Side-chain changes in a nanobody against elongation factor 1-beta

The starting design is a 122-residue nanobody that modelling cannot place with any certainty on its target, elongation factor 1-beta from Methanococcus maripaludis. All structures and binding effects here are computed, and only experiments could confirm them.

Target: MATVIAKVKVMPTSPEVDKESLKATLKELVENNDAKCRGVSDEPLAFGLYTVFVMVEMEEKEGGMDPIEEAMNALENVESAEVVELSLV

Starting nanobody: QVQLQESGGGLVQAGDSLRLSCTTSGSTLGFARMGWFRQAPGEEREFGASISRSGRTNYADSVKGRFTISRDNAKNTVYLQMNSLKAEDTAVYYCAASNLLDGFTLDTVNYWGQGTQVTVSS

This is the structural model for those sequences.
Amino acid sequence: MATVIAKVKVMPTSPEVDKESLKATLKELVENNDAKCRGVSDEPLAFGLYTVFVMVEMEEKEGGMDPIEEAMNALENVESAEVVELSLV
Amino acid sequence: QVQLQESGGGLVQAGDSLRLSCTTSGSTLGFARMGWFRQAPGEEREFGASISRSGRTNYADSVKGRFTISRDNAKNTVYLQMNSLKAEDTAVYYCAASNLLDGFTLDTVNYWGQGTQVTVSS
């Protein structure tokens, strides 16, 4: 089985969303969906808004990143979550 | 191994419609973006349309308003609905898939289909 690394770009709903709380929530979400969180980082964007990047490691399987992506987009404090890169390692 | 299989090409009259399909096999992961390029005889392969995993679409100016890209995740299939076809749309249409969301270009596409011929007669 090939190991897959997915980079997910997550946008919070507002600058007031607590960065560390969101990062912890995203890590738990990944780990509760049959994957490993390789890291969570953030970058400033503009006007106090920030972007979170989540590095997801999982075995290649049917459905792939779909369940994780859907779960992230369903979070209250997430404006969008989108896979921006996929790699087989 | 990943394979992209196009279908639905053929010979049609100007003004007609045609629907292309691209089915993915050999991958359970999916891609960050899929789409279509086309290549007319003697020309470089050019971007036509793309769709992201989230359903966001992008179109070349030459096909906007006439072509619609869509996807069916249950069938691992991406469609290109081509309406109001013109002779200028005659080309080999290639399905393309990328592991990167941004920069859907010849340099960033990771997988190509074999191509399907679309011929529009006047």

Numbering runs sequentially along each chain, not by an antibody scheme. Every substitution is in the nanobody, and each mutant is made from and compared with the best design so far, called the reference.

Ala32 lies in CDR1, the first binding loop, with no contacts we can trust. Does Ala32Pro leave the target bound more firmly? Yes, more firmly by prediction, and this mutant becomes the reference. The nanobody now takes a defined position, with Pro32 against target Glu85 and Leu86. Proline restricts the backbone, so it may hold the loop in a shape that fits this strand.

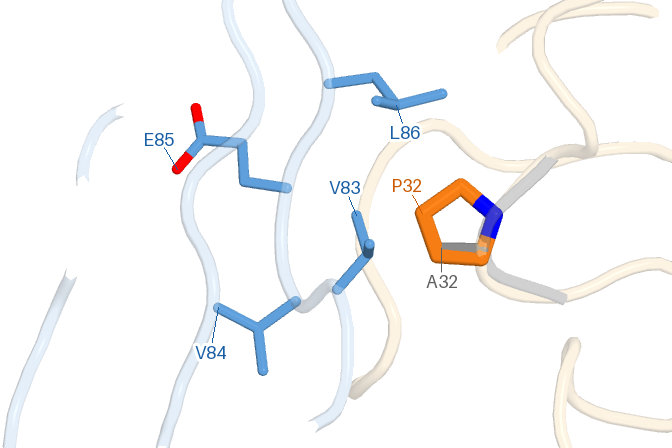
Ala32Pro, with the old side chain in gray, the new one in orange and target Val83 to Leu86 in blue. The close-ups each come from a single predicted structure, whose polar contacts are dashed; only those that persist from model to model count as bonds in the text.

In CDR3, Leu101 rests on target Glu82 and Val84, and its backbone hydrogen-bonds to that of Val84. Would Leu101Ile give the target a stronger partner? No, an about equivalent one is predicted, so leucine stays. Isoleucine keeps these contacts, although binder Leu29 leaves target Leu88. The two similarly sized hydrophobic residues seem interchangeable here.

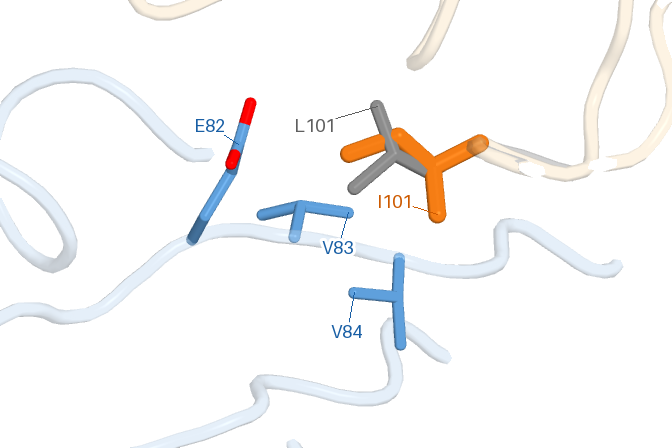
Leu101Ile beside target Glu82, Val83 and Val84.

Ser54 in CDR2 hydrogen-bonds to target Glu82. Is it true that Ser54Gln leaves binding unaffected? No, predicted binding rises, and the substitution is kept. Gln54 lies against target Glu69 and Glu82, hydrogen-bonding to Glu69 and the backbone of Ala81. Its longer reach probably lets it link helix and strand. Meanwhile, binder Leu29 trades target Leu88 for Gly64.

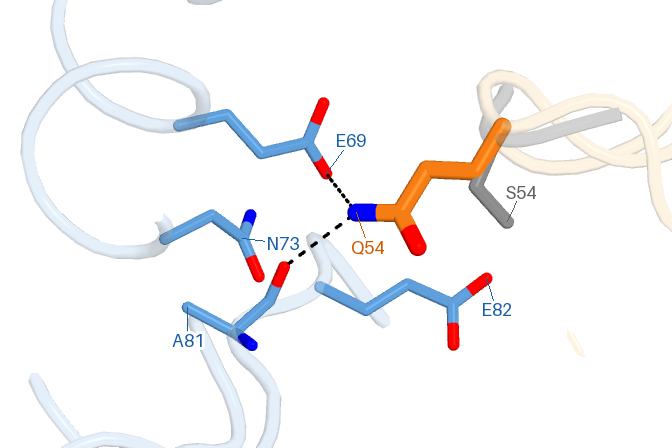
Ser54Gln among target Glu69, Asn73, Ala81 and Glu82.

Arg53 in CDR2 forms salt bridges with target Asp66 and Glu69, while Leu101 lies on target Glu82 and Val84. Does Arg53Asn/Leu101Tyr weaken or strengthen binding? It greatly weakens predicted binding, and no reliable placement remains. Lost charge pairing, a bulky ring or both could be responsible.

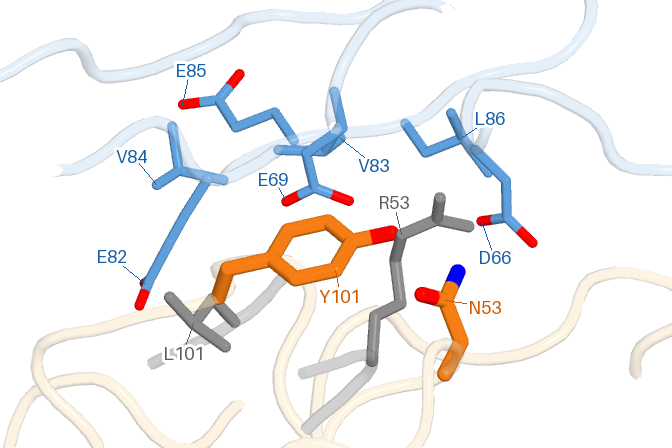
Arg53Asn/Leu101Tyr with target Asp66, Glu69 and Glu82 to Leu86.

Asn99 in CDR3 touches target Leu86 and pairs with it backbone to backbone, as Leu101 does with target Val84. Could Asn99Ser/Leu101Pro boost affinity? No, it is expected to reduce it sharply, and the complex becomes uncertain. Proline lacks the amide hydrogen used in strand pairing, a plausible cause, though the serine may contribute.

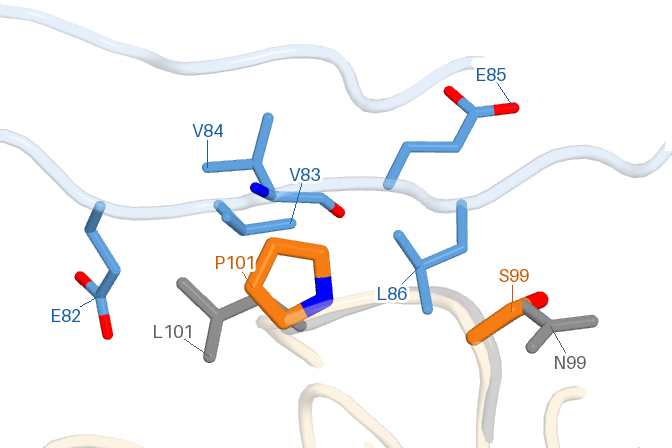
Asn99Ser/Leu101Pro laid onto the reference pose, with target Glu82 to Leu86.

Leu29 in CDR1 nestles against target Val4, Met58 and Gly64. Do you think Leu29Phe holds the target more firmly? No, about as firmly in the calculation, and the reference stands. The ring keeps those neighbors and adds target Met65 and Leu86, so touching more of the target need not help.

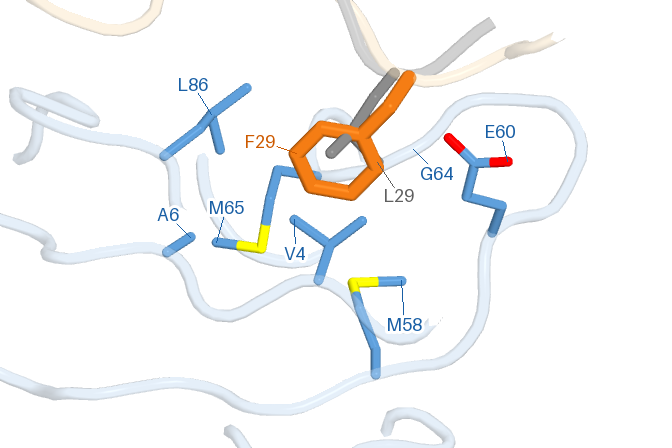
Leu29Phe near target Val4, Met58, Gly64, Met65 and Leu86.

With Leu29 on that same patch and Leu100 of CDR3 against target Glu85, would Leu29Pro/Leu100Phe make a stronger partner? No, a far weaker one is predicted, with no settled position. Proline may distort CDR1, or phenylalanine may crowd the strand; the pair cannot tell us which.

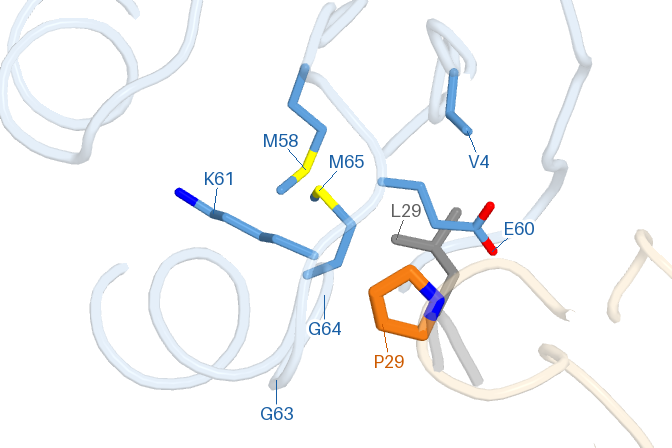
Leu29Pro laid onto the reference pose, near target Val4, Met58, Glu60 and Gly64.

Pro32 now touches target Leu86. Would binding be indifferent to Pro32Arg? No, computed binding drops steeply, and the nanobody loses its defined position. Although target glutamates are nearby, a long, flexible cation apparently cannot replace the compact ring.

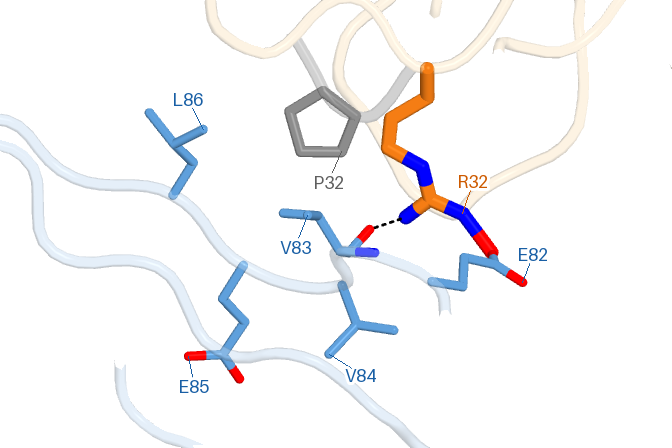
Pro32Arg beside target Glu82 to Leu86.

Does Pro32Lys, at the same contact with target Leu86, weaken or strengthen binding? It weakens it severely in the prediction, again leaving no dependable arrangement. Shape and backbone restraint probably matter more here than complementary charge.

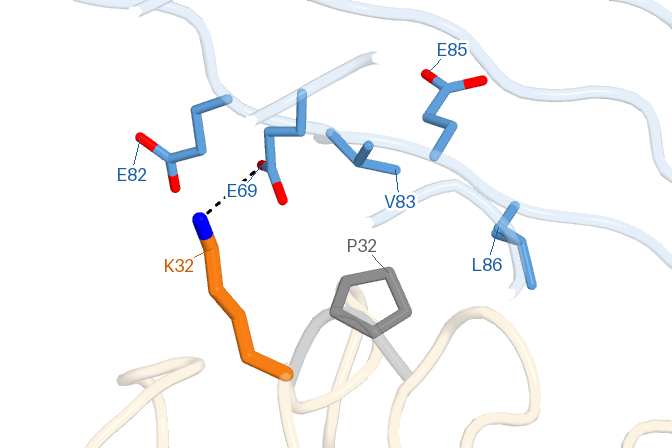
Pro32Lys with target Glu69, Glu82, Glu85 and Leu86.

Ser27 in CDR1 hydrogen-bonds to target Glu60, and Arg53 still pairs with target Asp66 and Glu69. Could Ser27Thr/Arg53His boost affinity? Yes, a boost is predicted, and both substitutions enter the reference. Thr27 keeps its predecessor's bond, while His53 replaces the salt bridges with a hydrogen bond to target Asp66. The backbone of binder Thr28 gains a bond to target Glu60, and binder Leu29 leaves target Gly64. CDR1 may be better seated, but neither substitution can be credited alone.

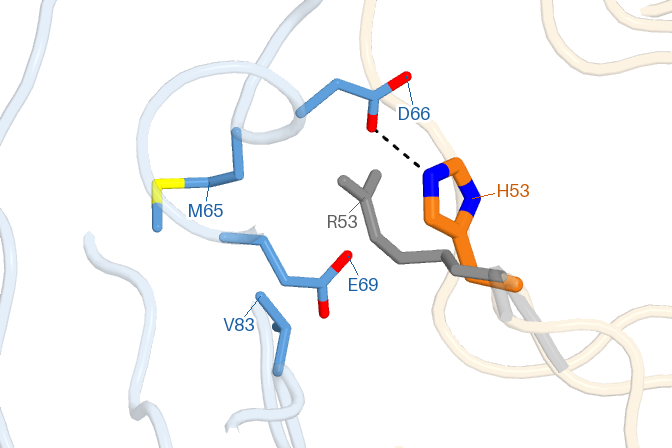
Arg53His beside target Met65, Asp66, Glu69 and Val83.

Return to Leu101, on target Glu82 and Val84. Does Leu101Tyr by itself leave the target bound more firmly? No, much less firmly, the modelling says. Tyrosine retains both neighbors and the backbone bond, so the contacts do not explain the loss.

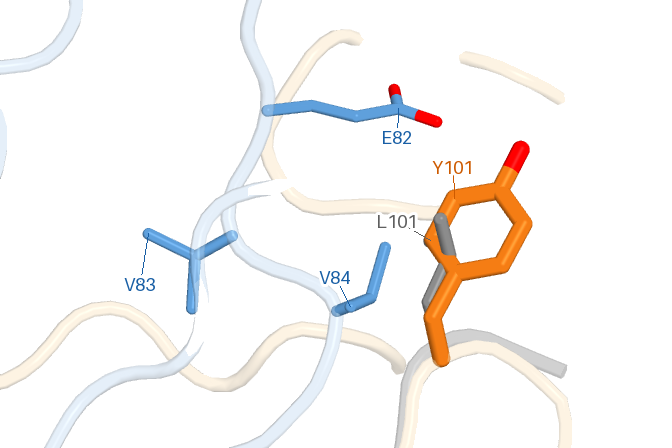
Leu101Tyr beside target Glu82, Val83 and Val84.

Leu29 currently meets target Val4, Glu60 and Leu86. Would Leu29Gly offer the target a stronger partner? No, a much weaker one is expected, and its placement is unresolved. With no side chain, glycine may leave the loop too flexible.

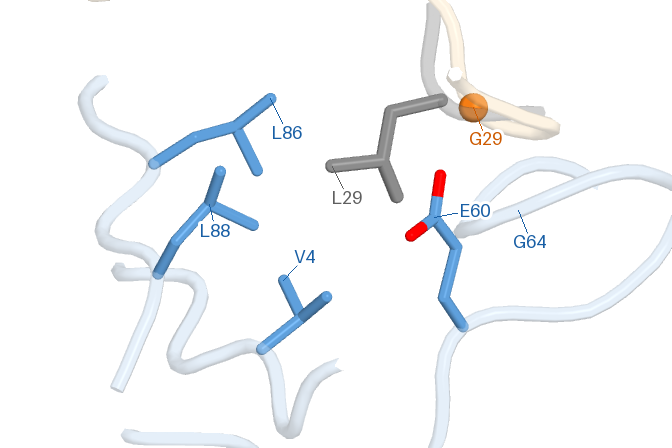
Leu29Gly laid onto the reference pose, near target Val4, Glu60 and Leu86.

Pro32 sits against target Leu86, and Leu100 against target Glu85. Is binding unaffected by Pro32Phe/Leu100Val? No, predicted binding falls a long way, and no clear complex emerges. Losing proline is a likely cause, given the arginine and lysine mutants, but valine may share the blame.

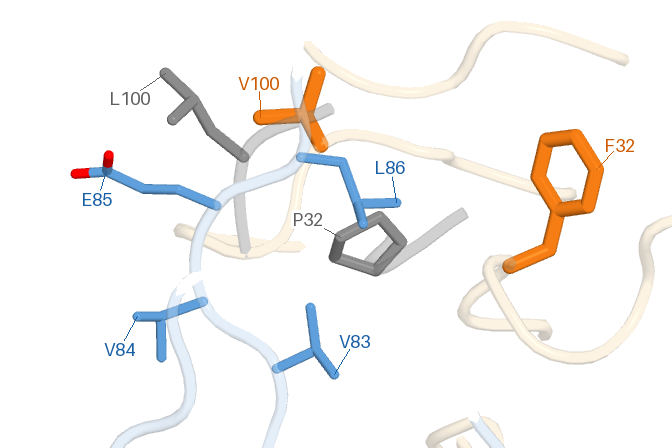
Pro32Phe/Leu100Val along target Val83 to Leu86.

Leu101Asn puts a polar amide where leucine covers target Glu82 and Val84. Does that weaken or strengthen binding? It weakens computed binding greatly. Asn101 keeps the backbone bond and contact with target Val84 and hydrogen-bonds to Glu82, while binder Pro32 gains target Val84 and Glu85. The new bond presumably cannot repay the loss of leucine's hydrophobic surface.

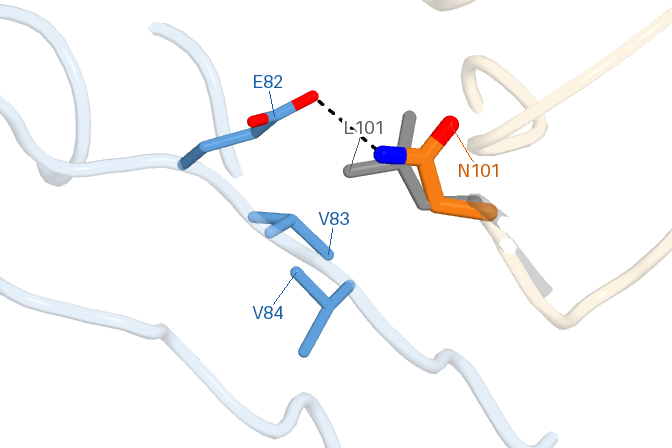
Leu101Asn beside target Glu82, Val83 and Val84.

His53 bonds to target Asp66, and Leu100 leans on target Glu85. Could His53Thr/Leu100Val raise affinity? No, a large reduction is predicted. Thr53 bonds to target Glu69 instead, Val100 only grazes target Val84 and Glu85, and binder Gln54 loses its bond to the backbone of target Ala81. Either smaller side chain might loosen the fit.

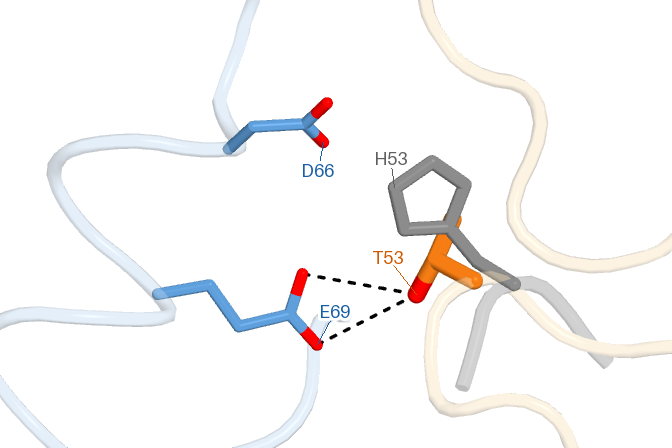
His53Thr with target Asp66 and Glu69.

Leu29Ala trims the side chain touching target Val4, Glu60 and Leu86 to a methyl group. Do you expect a firmer hold? Yes, the predicted hold is firmer, and this mutant becomes the reference. Ala29 gives up that packing, and its backbone hydrogen-bonds to target Glu60. Alanine may let the loop settle against that glutamate without glycine's looseness.

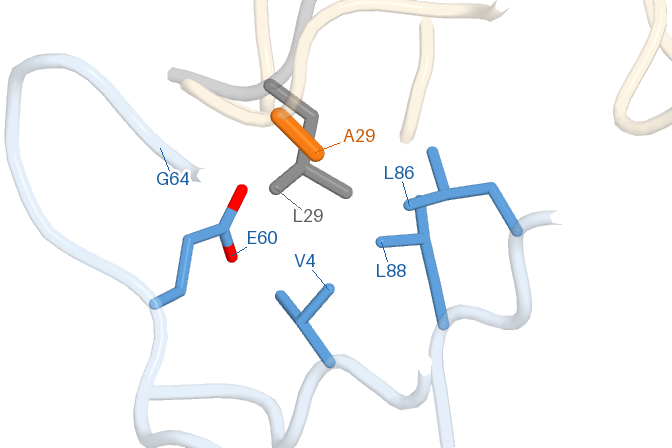
Leu29Ala near target Val4, Glu60, Leu86 and Leu88.

Asn99 still touches target Leu86 and pairs with its backbone. Would Asn99His give the target a stronger partner? No, a far weaker one, by computation. Both interactions survive, and binder Ala29 also reaches target Leu86, so the contacts offer no clear reason.

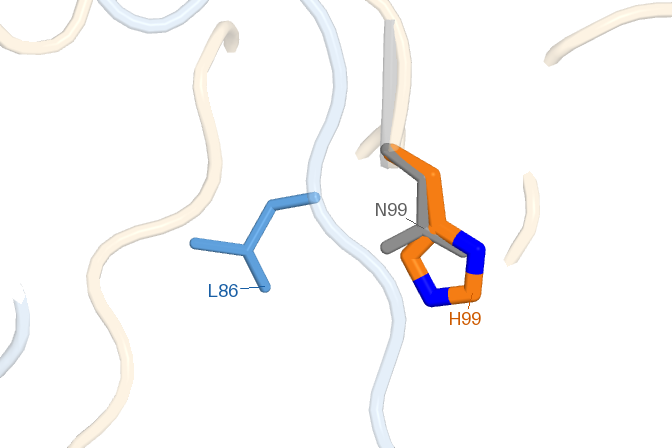
Asn99His beside target Leu86.

Pro32 lies against target Glu85 and Leu86 in this reference. Is it true that Pro32Ile leaves binding unchanged? No, modelled binding drops heavily, and the nanobody can no longer be placed reliably. Hydrophobic character alone seems insufficient, which again points to proline's shape and rigidity.

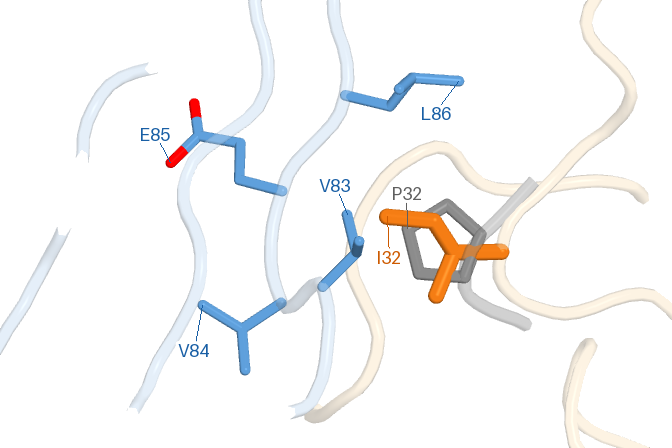
Pro32Ile along target Val83 to Leu86.

The best design overall is Ser27Thr/Leu29Ala/Ala32Pro/Arg53His/Ser54Gln, predicted to bind far better than the start and through a confidently modelled interface.

Final nanobody: QVQLQESGGGLVQAGDSLRLSCTTSGTTAGFPRMGWFRQAPGEEREFGASISHQGRTNYADSVKGRFTISRDNAKNTVYLQMNSLKAEDTAVYYCAASNLLDGFTLDTVNYWGQGTQVTVSS

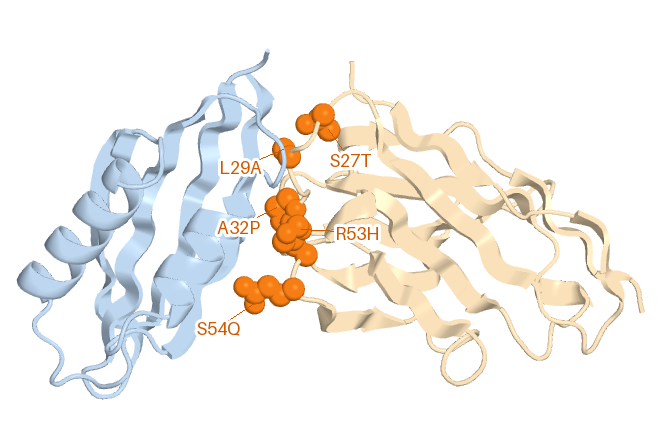
The whole final complex, with the target pale blue, the nanobody pale orange and the side chains that differ from the start as orange spheres.

What, then, does this target want? Along its strand from Glu82 to Leu88, the predictions favor backbone pairing by binder Asn99 and Leu101, supported by packing from Phe31, Pro32 and Leu100. They favor proline at 32, leucine or isoleucine at 101, and asparagine over histidine at 99. Binder Leu100 is never changed alone, so its needs are less certain.

The target's acidic residues seem well served by hydrogen bonds. Its Glu60 engages binder Thr27 and the backbones of Thr28 and Ala29, with small alanine preferred at 29. Its helix residues Asp66 and Glu69 engage binder His53 and the long amide of Gln54, while binder Arg56 forms a salt bridge with target Glu82. The evidence supports binder Thr27 and His53 only as a pair.

The predictions argue against large or charged side chains at binder position 32, tyrosine or asparagine at 101, and glycine at 29. They appear to favor well-shaped loops and well-placed hydrogen bonds over added bulk or positive charge.